# An antibody Fv against a DeoR family regulator

The starting design is an antibody Fv modelled against a DeoR family transcriptional regulator from Gammaproteobacteria, possibly just one domain of it.

Target: MTRQCIQQVHFSKAFIGIDGWQPETGFTGRDMMRTDVVNAVLEKECEAIVLTDSSKFGAVHSYSIGPVERFNRVITDSKIRASDLMYLEHSKLTVHVVDI

Starting Fv: VH: DVQLQESGPSLVKPSQTLSLTCSVTGDSITRGIWSWIRKFPGNRLEYMGYVNYNGSTYYNPSLKSRISITRDTSKNQYYLDLNSVTTEDTATYYCANLGKEYWGQGTLVTVSA VL: DIVLTQSPATLSVTPGNSVSLSCRASQSVRFYLHWYQQKSHESPRLLIKYASTLESGIPSRFRGRGRGTRFRLSINSVETEDFGMYFCQQALEDPLTFGGGTKLEIK

Here is the predicted structure of the unmutated complex.
Amino acid sequence: MTRQCIQQVHFSKAFIGIDGWQPETGFTGRDMMRTDVVNAVLEKECEAIVLTDSSKFGAVHSYSIGPVERFNRVITDSKIRASDLMYLEHSKLTVHVVDI
Amino acid sequence: DVQLQESGPSLVKPSQTLSLTCSVTGDSITRGIWSWIRKFPGNRLEYMGYVNYNGSTYYNPSLKSRISITRDTSKNQYYLDLNSVTTEDTATYYCANLGKEYWGQGTLVTVSA
Amino acid sequence: DIVLTQSPATLSVTPGNSVSLSCRASQSVRFYLHWYQQKSHESPRLLIKYASTLESGIPSRFRGRGRGTRFRLSINSVETEDFGMYFCQQALEDPLTFGGGTKLEIK
Repeated sequence: MTRQCIQQVHFSKAFIGIDGWQPETGFTGRDMMRTDVVNAVLEKECEAIVLTDSSKFGAVHSYSIGPVERFNRVITDSKIRASDLMYLEHSKLTVHVVDI
Repeated sequence: DVQLQESGPSLVKPSQTLSLTCSVTGDSITRGIWSWIRKFPGNRLEYMGYVNYNGSTYYNPSLKSRISITRDTSKNQYYLDLNSVTTEDTATYYCANLGKEYWGQGTLVTVSA
Repeated sequence: DIVLTQSPATLSVTPGNSVSLSCRASQSVRFYLHWYQQKSHESPRLLIKYASTLESGIPSRFRGRGRGTRFRLSINSVETEDFGMYFCQQALEDPLTFGGGTKLEIK
């Protein structure tokens, strides 16, 4: 039902929360049902924007959100490690860092 | 197109401060991480440090008491100051953004009496 | 600091032949290892990022392999434009460090 409802809605941007990210696994989620909703949203023609705090970088959870290439931008806070920021930049993501 | 250009003196006397400017065009220094790297005679490369998107800095511990990296966002420039130089600081100095893979052409600075 | 040791220091090759360059880290850098080429009077140019990913615009004759402490850069069928210096660089932890370089020269 949730996937079917998403298919009937038109939107230009989607703000996606994540639970973890590592280069090896990409973006991941803790909850199968929530992750499935997110992946259904990513199937739509929209700009996909990750919005997360920096504590998620380095964490890994059971369910894949992706693929990484589907995303356009990442918005995170200033505590992101330099190595993680550089990796995201090498993956061609536009990274916006905001102060907290 | 993004360009990084180093500028500053090519000759500095021992005990003085080496000061360099990196001028950035085509991208904003308020995004990403902006570094200084040097190459010594004999081809050894050393990562000196950076200033990042919010003005925070990192300095290589081998240089920490002597190095300062600053920026002027209104000019889209960032700077290297290296205090108390010796002949061992003779090198080609590069400004760079390693996340986006921008490099300046490098500038040779000779430290000589 | 993570020390990167490159070998050989110099490698002479006839164009058309293949070569392999080595980089050894003093401790694991996982896959956070980059390869750069630098020709005389030029800035370093990224060839391979994160051990094995070819940078956009780099010819497919370049190939990176390795994980942990041992890494190799292979150049299949060396071309005249490939001669110059090659550096490995670890990107796992600050300070970022570079290997001592391998000079690739015409035999």

H: and L: mark heavy and light chain residues, numbered sequentially along each chain; unprefixed residues are the target's.

The Fv sits across a target helix and its neighboring loops. H:I33 rests on A82, L85 and M86, with H:Y53 beside it, while CDR-H3, L:K49 and L:Y50 gather around H90. L:F31 covers P23, E24 and Y87, and L:R30 and L:R67 form salt bridges to E24.

All structures and binding effects here are computed, not measured. Each step modifies the best design so far, the parent.

## Step 1

The H:I33F, L:Y50L, L:A91N variant is predicted to lose much of its affinity. It has no reliable pose, so explanations are guesses. Phenylalanine may crowd the helix where H:I33 fits, and leucine cannot keep L:Y50's hydrogen bond to the Y87 backbone.

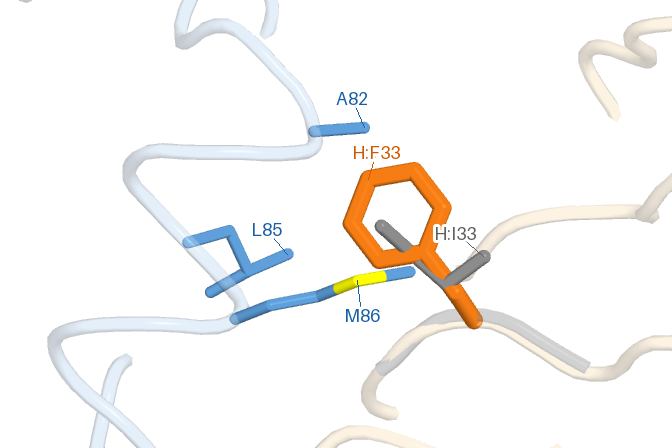
H:I33F overlaid on the parent's pose near A82, L85 and M86, with the old side chain gray, the new orange and target residues blue. Only one of the repeated predictions is pictured each time, with dashes for its possible hydrogen bonds; the description keeps to bonds found in a majority of the models.

## Step 2

It seems that H:Y50K, H:G99N and H:E101F together are very unfavorable to predicted binding. In the parent, H:Y50 grazes A82, H:G99 skims the helix and H:E101 leans on H90. Larger CDR-H3 side chains may not fit here, but the variant yields no dependable model to check.

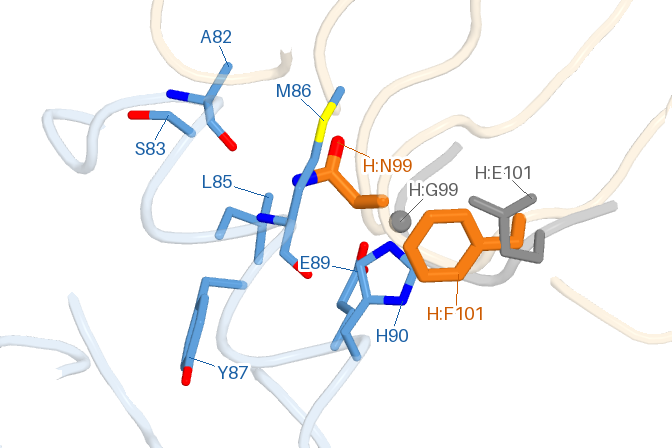
H:G99N and H:E101F overlaid on the parent's pose near M86, E89 and H90.

## Step 3

Combining H:Y53F, H:K100R and L:P95S is likely an improvement, and this becomes the parent. H:F53 gives up tyrosine's hydrogen bond to the S78 backbone but adds I80 to its contacts with S78, L85 and V97, a largely hydrophobic patch suited to a nonpolar ring. H:R100 adds a salt bridge to E89, which lysine only rested against. Either could explain the gain; L:95, in CDR-L3, makes no lasting contact.

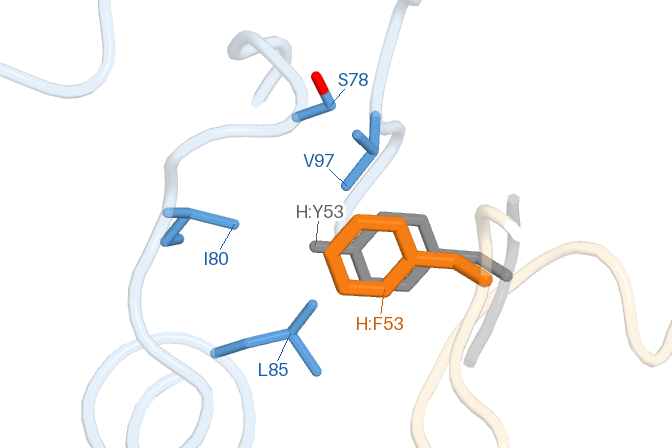
H:Y53F with S78, I80, L85 and V97.

## Step 4

With L:F31E, L:E55D and L:L96I, predicted affinity falls sharply. In CDR-L1, L:E31 gives up the ring's packing on P23, E24 and Y87 and puts negative charge beside E24, probably a repulsive pairing. L:R67 also loses its E24 salt bridge, and L:I96 only brushes M86, where leucine packed. L:55 stays marginal to K92.

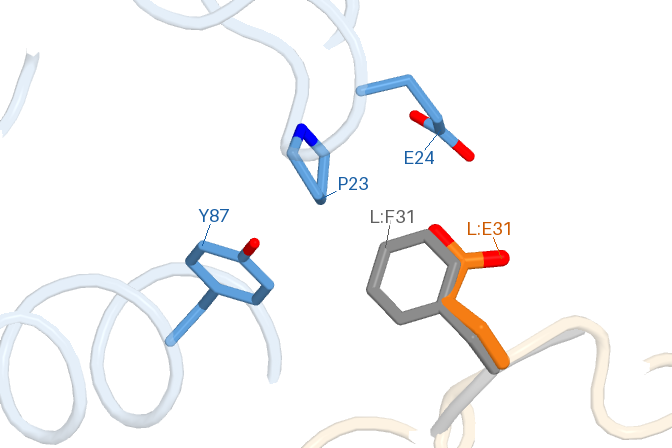
L:F31E with P23, E24 and Y87.

## Step 5

H:Y50Q with L:Y50M looks very unfavorable to modelled binding. H:50 hardly reaches A82 either way, so suspicion falls on the CDR-L2 replacement. Methionine contacts P23 instead of Y87 and H90 and lacks tyrosine's hydrogen-bonding hydroxyl. Nearby, L:F31 comes off P23 and Y87.

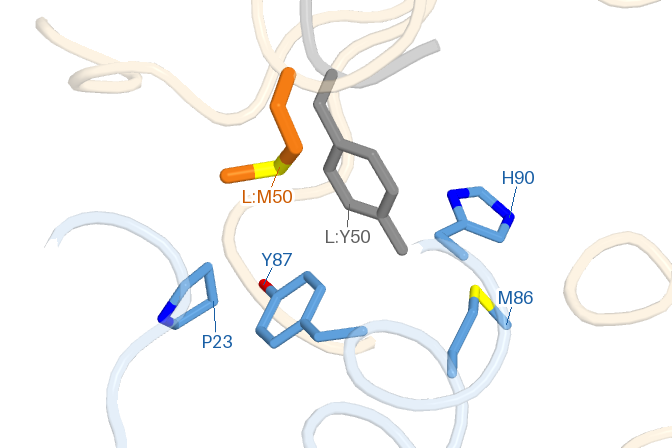
L:Y50M with P23, Y87 and H90.

## Step 6

The set H:Y58S, H:G99S and L:S52T is a predicted improvement and is carried forward. Where glycine skimmed the helix, H:S99 nestles against M86 and H90, hydrogen-bonds to E89 and bonds to H90 through its backbone. This small polar side chain plausibly drives the gain, since neither other position holds a target contact. In exchange, H:L98's hydrogen bond to H90, H:E101's packing and H:R100's salt bridge disappear.

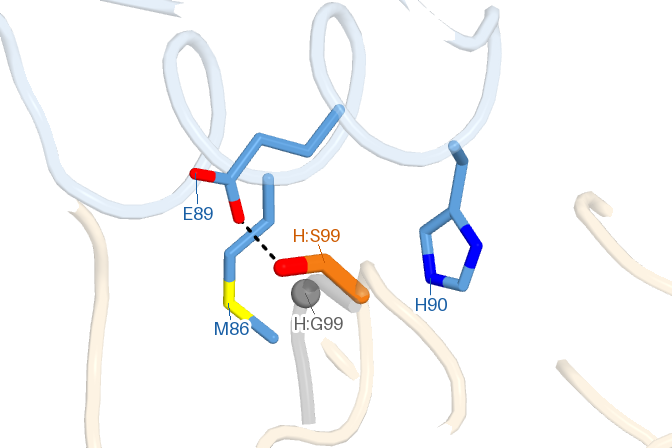
H:G99S with M86, E89 and H90.

## Step 7

The H:G32V, L:R30K, L:H34F variant is expected to bind far more weakly. The pose moves. H:V32 presses on E89, L:K30 sits near the like-charged R81 instead of pairing with E24, and L:34 loses its slight touch on H90. H:F53 leaves I80 and H:S99 stops packing on H90, so the added CDR-H1 bulk may be displacing useful contacts.

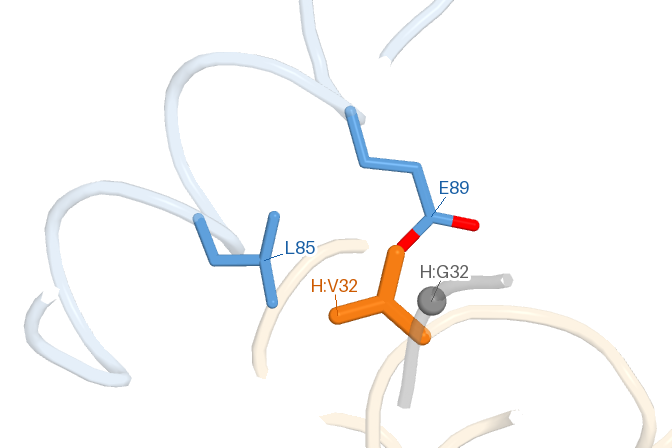
H:G32V with L85 and E89.

## Step 8

Together, H:L98K, H:S99G and L:A91L appear strongly unfavorable to predicted binding. Glycine keeps backbone bonding to H90 but loses serine's packing and its bond to E89, and L:K49 no longer packs on H90. H:K98 brings a charged side chain against nonpolar M86, while L:L91 only grazes the helix. New H90 contacts from H:E101 and L:H34 apparently cannot compensate.

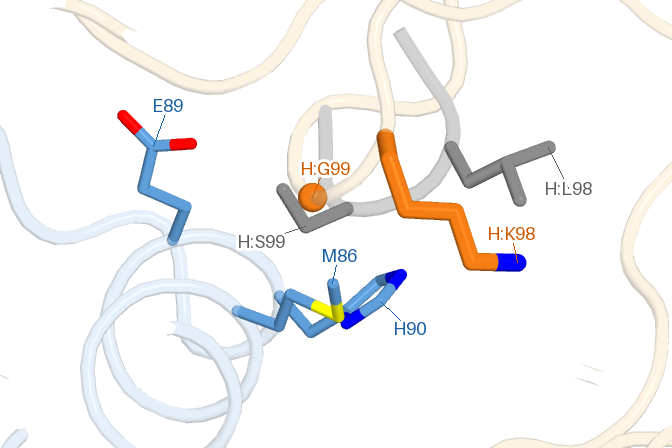
H:S99G and H:L98K with M86, E89 and H90.

## Step 9

H:F53L with L:K49E and L:L92Q is likely a major setback, with no trustworthy pose. Leucine may cover I80, L85 and V97 less fully than a ring. Glutamate could ease the repulsion between framework residue L:K49 and K92, but it cannot donate lysine's hydrogen bond to the H90 backbone.

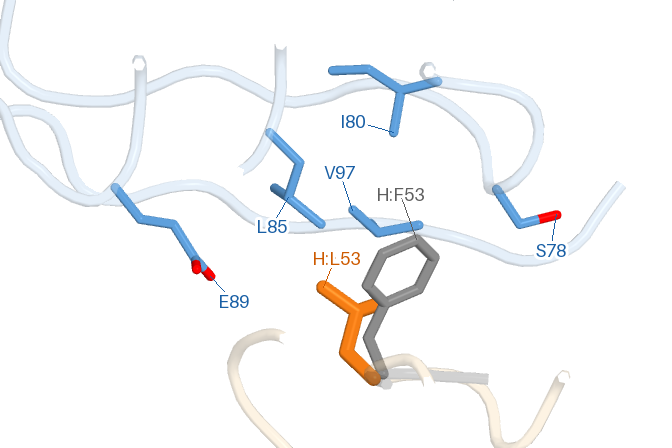
H:F53L with I80, L85 and V97.

## Step 10

The L:R30G, L:F31K, L:D94E variant is predicted to lose affinity heavily. No convincing pose emerges, but the replacements remove both an arginine paired with E24 and the ring over P23 and Y87. With either charge tried at L:31 appearing in a much poorer variant, aromatic packing may be what counts there.

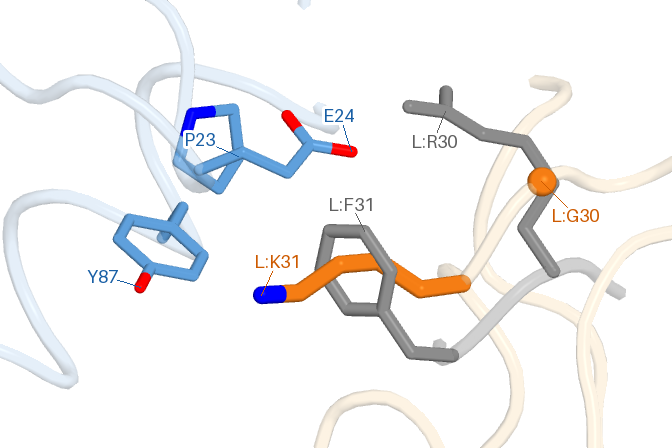
L:F31K and L:R30G with P23, E24 and Y87.

## Step 11

It seems that H:S99L, L:K49Y and L:Y50L are jointly very unfavorable to computed binding. The Fv repositions. L:Y49 lies on M86, Y87 and H90 and hydrogen-bonds to H90, but L:L50 loses the Y87 backbone bond. H:L99 packs on L85 and M86 without bonding to E89, while H:I33 leaves both residues and H:F53 leaves I80. The new packing seems a poor trade for the old.

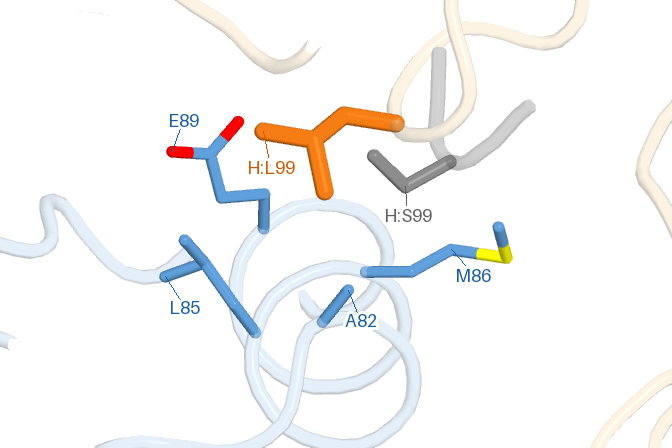
H:S99L near L85, M86 and E89, with the parent overlaid on the new pose.

## Step 12

Introducing H:F53Y, H:N54T and H:S99H is likely a large setback, and no pose is well supported. Tyrosine returns a hydroxyl to the mostly hydrophobic patch, though the starting design accommodated it, and H:N54 only grazed S78. Histidine may be too big for serine's place against M86 and H90.

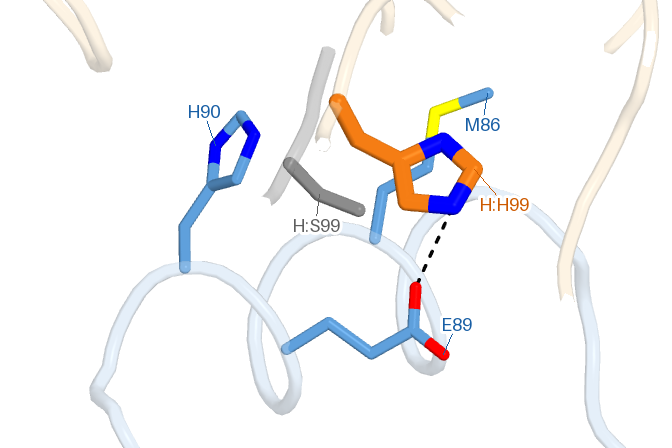
H:S99H with M86, E89 and H90.

## Step 13

With H:F53I, H:S99D and L:E55Q, expected affinity drops steeply. The pose is uncertain, but each replacement has a plausible cost. Isoleucine removes the ring, aspartate would bring negative charge to E89, and glutamine cannot keep the salt bridge that L:E55 makes with K92 in this parent.

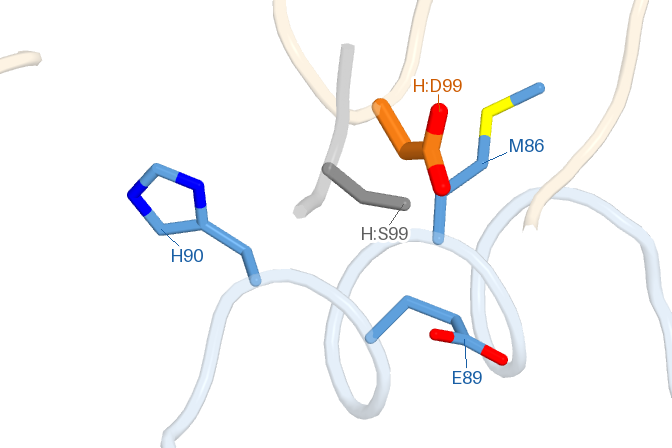
H:S99D with M86, E89 and H90.

## Step 14

H:R31G with H:N52D appears favorable to predicted binding, giving a new parent. The direct contacts don't explain it: H:31 loses its packing on H96, and H:52 has no steady contact before or after. The effect may be indirect, as H:N54 gains a hydrogen bond to the S78 backbone and H:R100 regains its E89 salt bridge. Meanwhile H:I33 loses L85, H:S99 its backbone bond to H90, and L:R67 its E24 bridge.

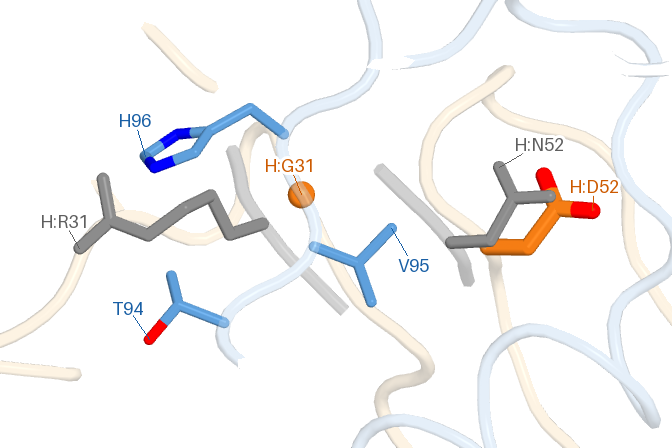
H:R31G and H:N52D with T94, V95 and H96.

## Step 15

H:G32A with H:R100E is likely a severe setback, leaving no credible pose. Reversing the charge at H:100 would turn the E89 salt bridge into repulsion. Alanine also adds bulk where H:G32 passes close to L85 and E89, as valine did in step 7.

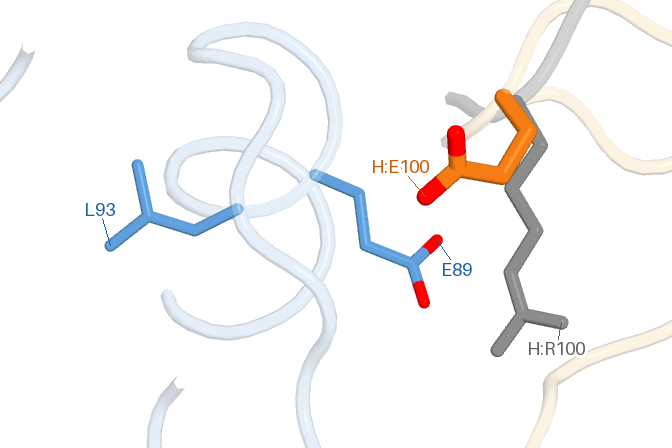
H:R100E overlaid on the parent's pose near E89 and L93.

## What this target wants

The best design comes from step 14 and carries H:R31G, H:N52D, H:Y53F, H:Y58S, H:G99S, H:K100R, L:S52T and L:P95S. Its interface is confidently modelled, and it is predicted to bind far better than the start.

Final Fv: VH: DVQLQESGPSLVKPSQTLSLTCSVTGDSITGGIWSWIRKFPGNRLEYMGYVDFNGSTSYNPSLKSRISITRDTSKNQYYLDLNSVTTEDTATYYCANLSREYWGQGTLVTVSA VL: DIVLTQSPATLSVTPGNSVSLSCRASQSVRFYLHWYQQKSHESPRLLIKYATTLESGIPSRFRGRGRGTRFRLSINSVETEDFGMYFCQQALEDSLTFGGGTKLEIK

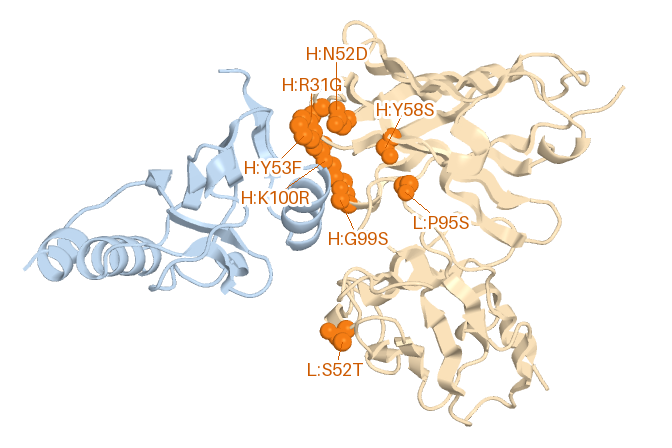
The final complex, with the target pale blue, the binder pale orange and side chains that differ from the start as orange spheres.

Replacements always came in groups, so individual preferences are inferred. On the heavy chain, the predictions favor nonpolar packing from H:I33 on A82 and M86 and from H:F53 on I80, L85 and V97, with H:N54 bonding to the S78 backbone. E89 appears best served by a small hydrogen-bond donor, H:S99, beside a positive H:R100.

On the light chain, they favor rings at L:F31, over P23 and E24, and L:Y50, over Y87 and H90. L:Y50 and L:K49 also hydrogen-bond to the target backbone, while L:R30 and L:E55 complement the charges of E24 and K92.

The predictions argue against acidic side chains facing E24 or E89, anything larger than glycine at H:32 or serine at H:99, and losing the rings at H:53, L:31 or L:50.